A minibinder against a Paenibacillus DUF1080 domain-containing protein

The binder covers a surface made largely of β-strands near the C-terminus of its target, a DUF1080 domain-containing protein from an unclassified Paenibacillus. All structures and binding effects described here are computed, and none has been measured.

Target sequence: MKADSFDSGGYAGIGLDARYQDANNYYNFQYYKLTGQLKIQKKAGGVLTTLSSKNYAWTTGTWYTMKAVVNGSNLEFWVNGNLELTASDSSISSGQIGLNAHRSSAKFDDVVVQ

Starting binder, 74 residues: MKRYRDIEIDSKLPNGDEVIIKLRDKEVTAKYSEDNGKEIDLNGIKLKVFLDEDGNVSLIFEDSEEEEEEEVEQ

Backbone model:
């Protein structure tokens, strides 16, 4: 994926969704521009929680490979083949996979679902 | 295994109420007040669009299986 731009206020992101049931129940794996962080987040019953985060040097307009792994309660966020974040959560057990953009111009290519 | 290419989301619009979604040469505009949770078809790919008033957009692959996802950007 590549973020061509983020909103100038920095309240912006690019990432993946997993176990997406509806707008109130999902896992999210993103880079967030304001904090300069990778994040694993959940929304459960409409309540947003950050499960894991770390600083990451993201360059706007650069291609990155993101991978979200969800297996039982195990959550993994991989960037460019490196395991960057892990979390454990059992709140959400099933759902669909998606692409996420928050106040950004984003390109996604070679999206693999398995 | 499913593989998708050339998907674009433009959710940078100031009001956060409207998003542009592109797949190759096809384009769809979605609005929070009208299109939240709506199913769209872009070149035979069935997607659900979820968006909020803050310009946060999720494109959900309707025929995806849960559990694991891998994205490869090249």
């Amino acid at each position: 994926m590549k973020a061509d731009s983020f909103d100038s206020g920095g309240y912006a992101g690019i990432g993946l969704d997993a176990r997406y049931q509806d707008a109130n129940n999902y896992y999210n794996f993103q880079y967030y521009k304001l904090t300069g962080q990778l994040k694993i987040q959940k929304k459960a019953g409409g309540v947003l929680t950050t499960l894991s985060s770390k600083n990451y040097a993201w360059t706007t307009g650069t291609w990155y490979t993101m991978k979200a792994v969800v297996n039982g309660s195990n959550l993994e966020f991989w960037v460019n083949g490196n395991l960057e974040l892990t979390a454990s959560d059992s709140s959400i057990s099933s759902g669909q996979i998606g692409l996420n953009a928050h106040r950004s111009s984003a390109k996604f290519d070679d999206v693999v679902v398995q | 295994m499913k593989r998708y290419r050339d998907i674009e989301i433009d959710s940078k619009l100031p009001n956060g109420d409207e998003v542009i979604i592109k797949l190759r040469d096809k384009e769809v505009t979605a609005k929070y007040s009208e299109d939240n949770g709506k199913e769209i078809d872009l070149n035979g790919i069935k997607l659900k669009v979820f968006l909020d008033e803050d310009g946060n957009v999720s494109l959900i692959f309707e025929d995806s299986e849960e559990e694991e996802e891998e994205e490869v950007e090249q």

Initially, binder residues 2–9 and 56–61 lie along target residues 97–113, pairing with them through the backbone. Each mutant is compared with the parent, the best design up to that point.

With K12→P, the binder may well bind the target just as before. The loop lysine rests against target S5, F6, D7, R103 and S104, whereas proline only grazes D7, R103 and S104. The lysine's contacts seem dispensable, or are offset as binder P14 meets target R103.

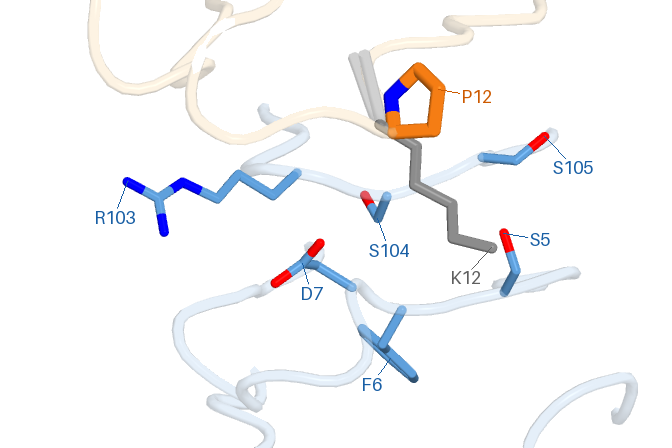
K12→P near target S5, F6, D7, R103 and S104, with the old side chain in gray, the new one in orange and target residues in blue. Only one of the repeated predictions is pictured each time, with dashes for its possible hydrogen bonds; the text goes by what most predictions agree on, which may be fewer bonds.

E70→I appears highly beneficial to predicted binding. The glutamate, in the binder's last strand, only brushes target A68 and Q114. Isoleucine nestles among target L16, I97, V111 and V113 and forms a backbone hydrogen bond with A68. A branched hydrocarbon suits both a strand and this nonpolar patch, where burying a charge would be costly, so it probably anchors the strand. This mutant becomes the parent.

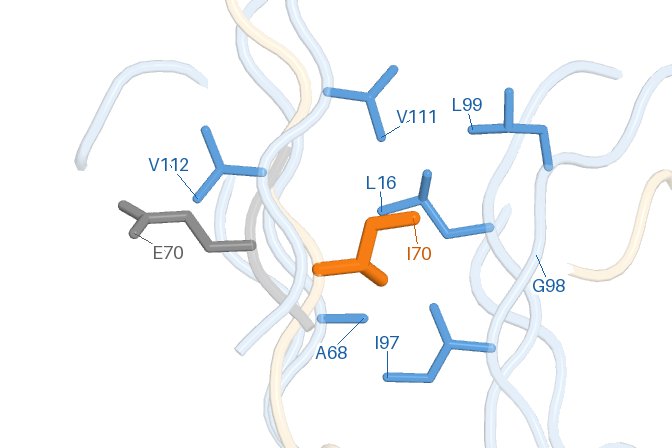
E70→I with target L16, A68, I97, V111 and V112.

The variant combining E62→L and V72→K shows much poorer predicted binding. Leucine keeps the loop's backbone hydrogen bond to target Q96. The parent's V72 sits against target M1, F108 and V111 and pairs with the backbone of M66, but lysine makes no lasting contact. A charge at this hydrophobic site is the likelier cause, although neither replacement is tested alone.

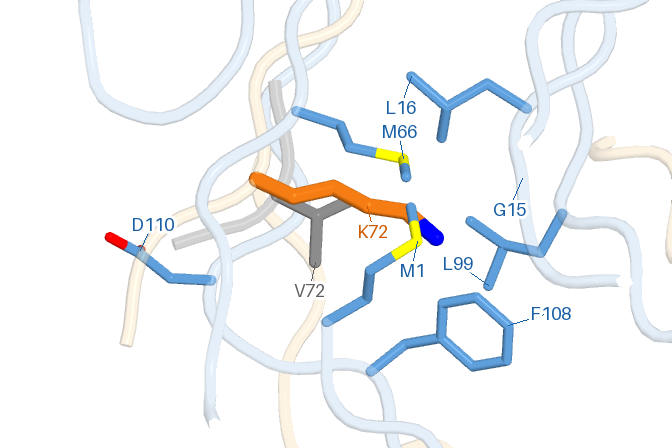
V72→K with target M1, L16, M66, L99 and F108.

N15→D is flagged as probably neutral for modelled affinity. Neither residue at this loop position engages the target consistently, so the added charge has little to act on.

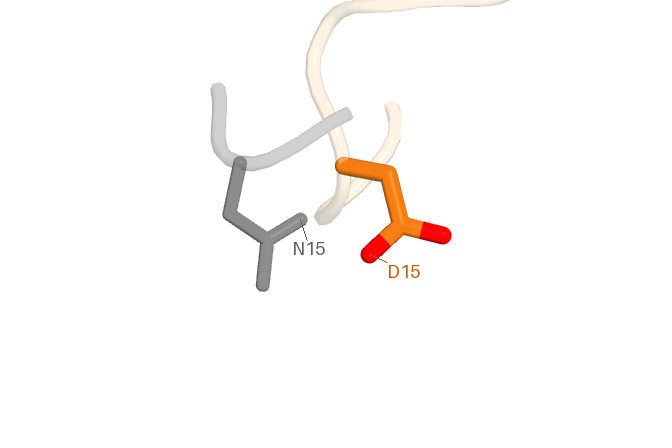
N15→D, with no target residue close enough to be drawn.

With M1→Q, the binder is expected to bind about as well as the parent. Glutamine retains methionine's contacts with target V112 and Q114 and adds a hydrogen bond to Q114. At the chain end, such a bond may merely replace one with water.

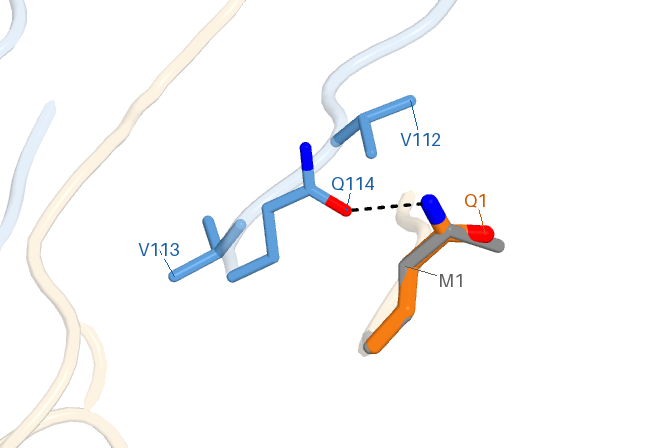
M1→Q beside target V112, V113 and Q114.

Together, E8→L and D54→R appear inconsequential for computed binding. Leucine lies against target K107, as the strand's glutamate does. In the loop, arginine gives up aspartate's side-chain hydrogen bond to target H102 and its salt bridge with R103, but keeps the backbone hydrogen bonds to both. Those side-chain interactions may matter little, though the replacements could offset each other.

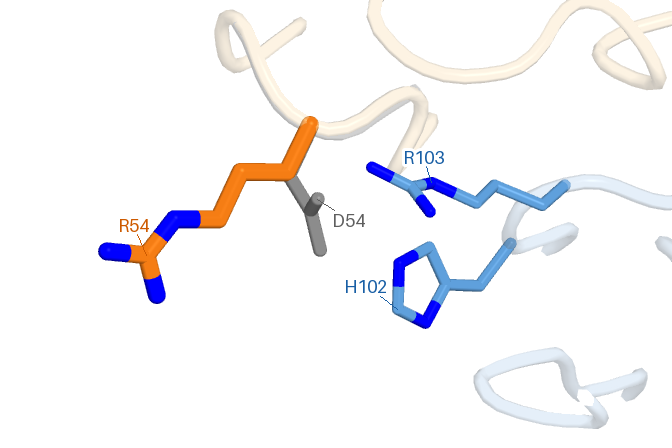
D54→R beside target H102 and R103.

The D54→F variant shows essentially unchanged binding in the prediction. Phenylalanine likewise preserves only the backbone bonds to target H102 and R103. This single replacement supports the inference that the aspartate side chain is expendable.

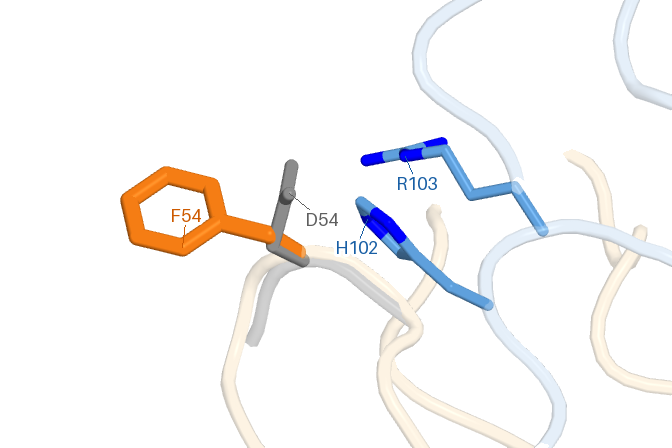
D54→F beside target H102 and R103.

The pair R3→L and Y4→N is flagged for a predicted loss of affinity. In the binder's first strand, R3 forms a salt bridge with target D110 and touches V112, while Y4 covers V111 and V113 and pairs with the V111 backbone. In the mutant, L3 takes over that pairing and N4 scarcely reaches target D109 and D110. The bond to the target V113 backbone also passes from binder K2 to binder M1, suggesting that the strand slips by one residue. The lost salt bridge, the lost aromatic cover and the slip cannot be separated.

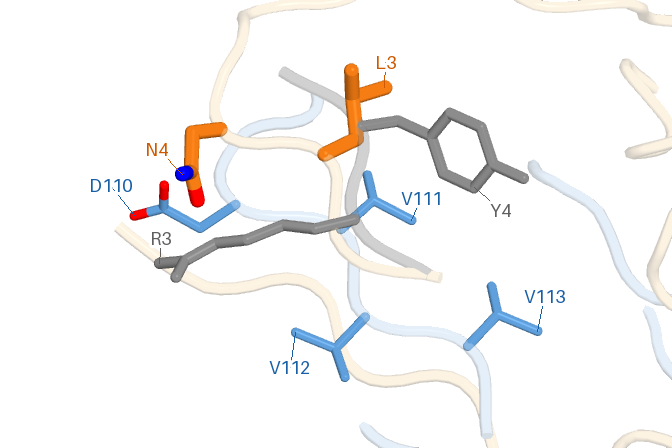
R3→L and Y4→N along target D110, V111, V112 and V113.

With I70→E and V72→E, the binder is predicted to bind far less avidly. The parent's residues fill the nonpolar surface around target L16, I97, F108, V111 and V113, while neither glutamate holds any stable contact. Backbone pairing with target A68 and M66 disappears too. The charges probably release the strand, though each one's share is unknown.

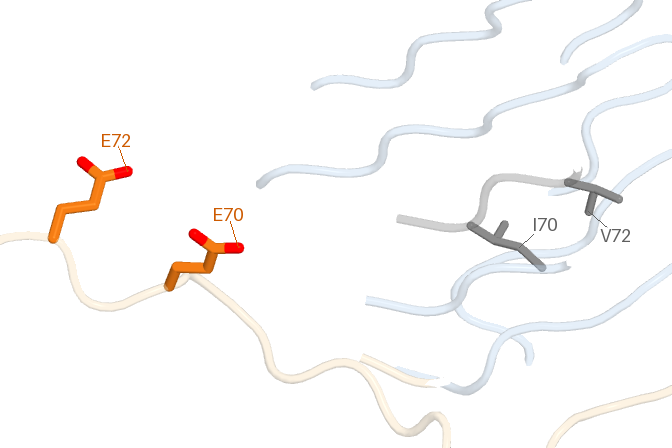
I70→E and V72→E, with the old binder laid onto the new pose and no target residue close enough to be drawn.

D54→E appears to make little difference to modelled binding. Glutamate keeps the backbone bonds and the salt bridge with target R103, losing the side-chain hydrogen bond to H102. Acidic, basic and aromatic residues thus all seem tolerated here.

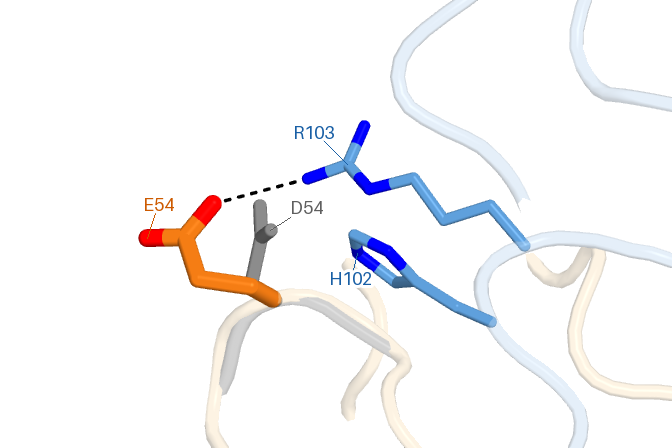
D54→E beside target H102 and R103.

The S58→L variant shows poorer computed binding. This strand serine hydrogen-bonds to target D17 and touches Y20. Leucine presses against D17, Y20 and G98 but cannot supply the hydrogen bond. Covering a carboxylate with hydrocarbon plausibly costs more than the extra contact returns.

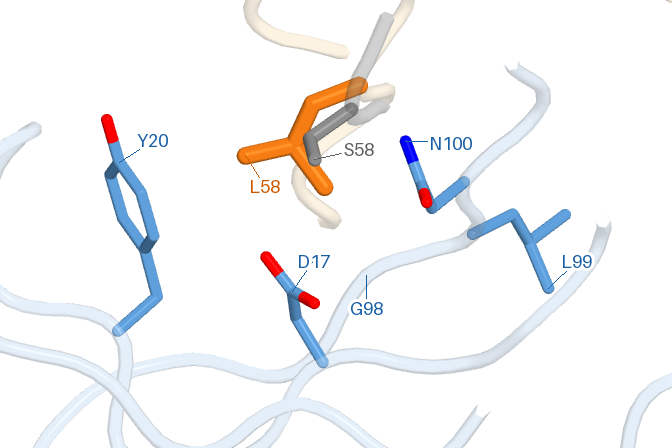
S58→L with target D17, Y20, G98 and N100.

S58→E is flagged as leaving predicted affinity about the same. Glutamate also loses the bond to target D17 and brings a like charge near it, but keeps contact with Y20 and hydrogen-bonds to N100. Taken with the leucine result, this suggests that a polar group with a partner matters more than small size.

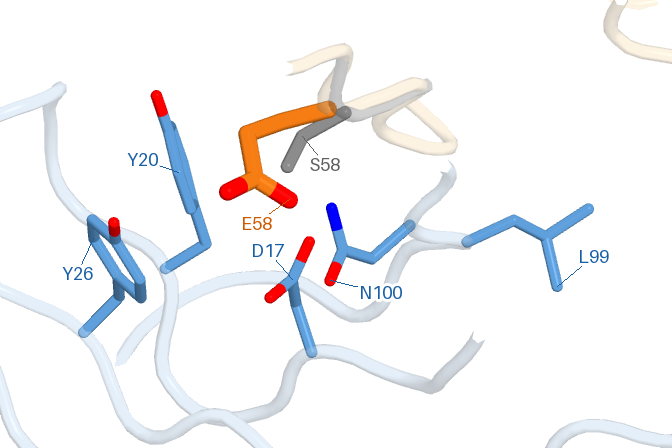
S58→E with target D17, Y20, Y26 and N100.

With E8→R, the binder may well bind as avidly as before. Arginine lies along target K107 just as glutamate does. Tolerance of the charge reversal suggests that this contact relies on the side chain's hydrocarbon stem more than its tip.

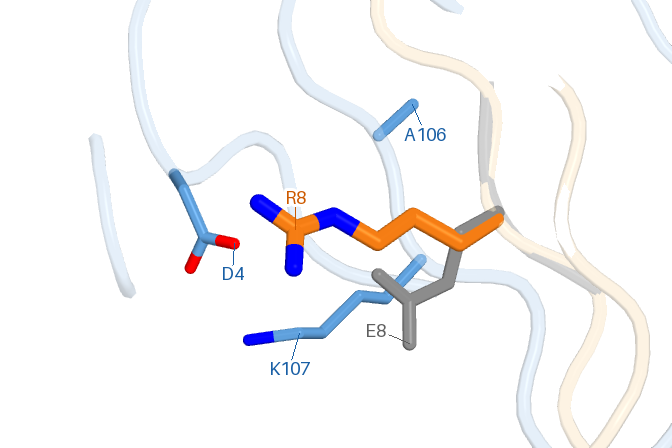
E8→R near target D4, A106 and K107.

E65→D appears neutral for predicted binding. The loop glutamate touches target G95 and Q96 and hydrogen-bonds to the G95 backbone. The shorter aspartate touches and bonds to Q96 instead, apparently an even exchange.

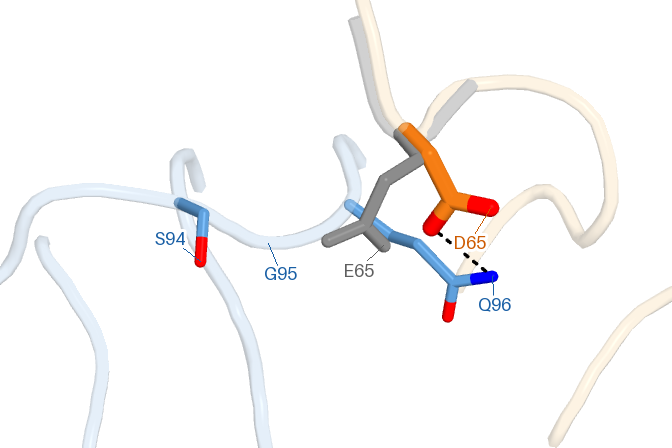
E65→D beside target S94, G95 and Q96.

The E73→S variant shows better modelled binding. Just beyond the last strand, glutamate forms a backbone hydrogen bond with target D110 while placing its charge near that aspartate. Serine keeps the bond, removes the like charge and settles against target T65. Relief of repulsion is a plausible explanation, and binder V72 also gains contact with target L16, while binder E8 forms a salt bridge with target K107. This mutant becomes the parent.

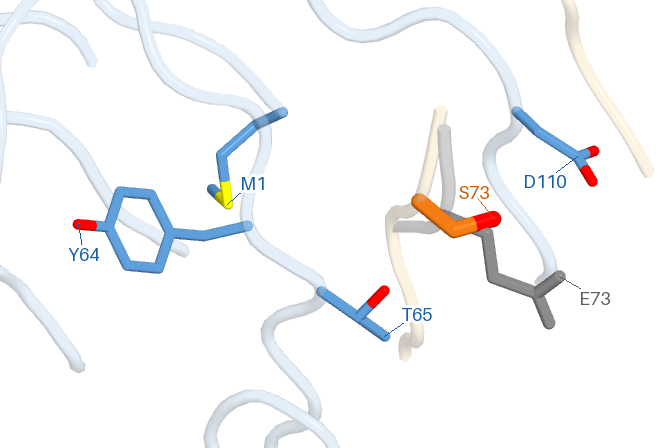
E73→S with target M1, Y64, T65 and D110.

The combination of K12→Q and E66→N is flagged for a predicted gain in affinity. K12 hydrogen-bonds to target S5 and touches F6 and S104. Glutamine keeps the S5 bond and adds bonds to target D7 and S105. E66 has no persistent contact, whereas asparagine meets target S94 and hydrogen-bonds to the G95 backbone. Amides can both donate and accept hydrogen bonds, which suits these polar edges, but either replacement could account for the gain. Both are carried forward.

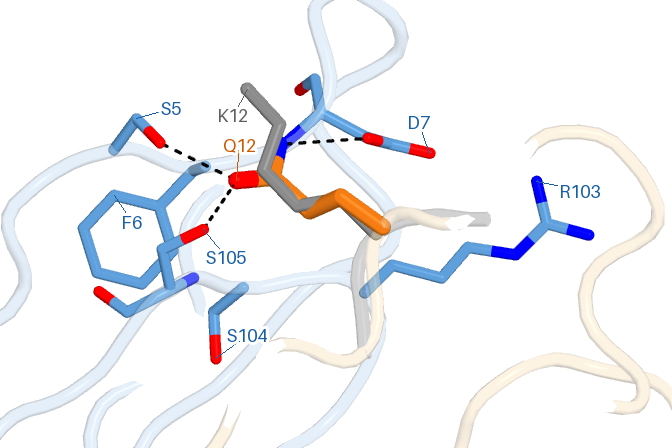
K12→Q with target S5, D7, R103, S104 and S105.

The best design overall therefore carries K12→Q, E66→N, E70→I and E73→S. It is predicted to bind far better than the starting binder, with a confidently modelled interface.

Final sequence: MKRYRDIEIDSQLPNGDEVIIKLRDKEVTAKYSEDNGKEIDLNGIKLKVFLDEDGNVSLIFEDSENEEEIEVSQ

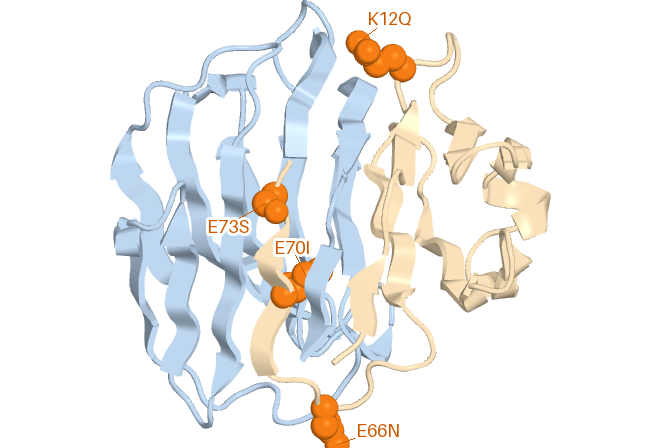
The final complex, with the target in pale blue, the binder in pale orange and side chains that differ from the start as orange spheres.

For this target, the predictions favor backbone pairing along binder residues 2–9, 56–61 and 68–73, secured by hydrophobic side chains. The clearest preference is for isoleucine at binder position 70, against target L16, I97, V111 and V113, with valine at 72 supported by paired replacements. Binder I7, I9 and F61 also cover nonpolar target residues, but are not varied. The predictions further favor keeping binder R3 and Y4 together, a hydrogen-bonding side chain at 58, a small neutral residue at 73 and the pair of amides at 12 and 66. Binder positions 1, 8, 15, 54 and 65 tolerate the replacements tried. The features to avoid, by these predictions, are charges at binder positions 70 and 72, leucine at 58 beside target D17, and an acidic residue at 73 beside target D110.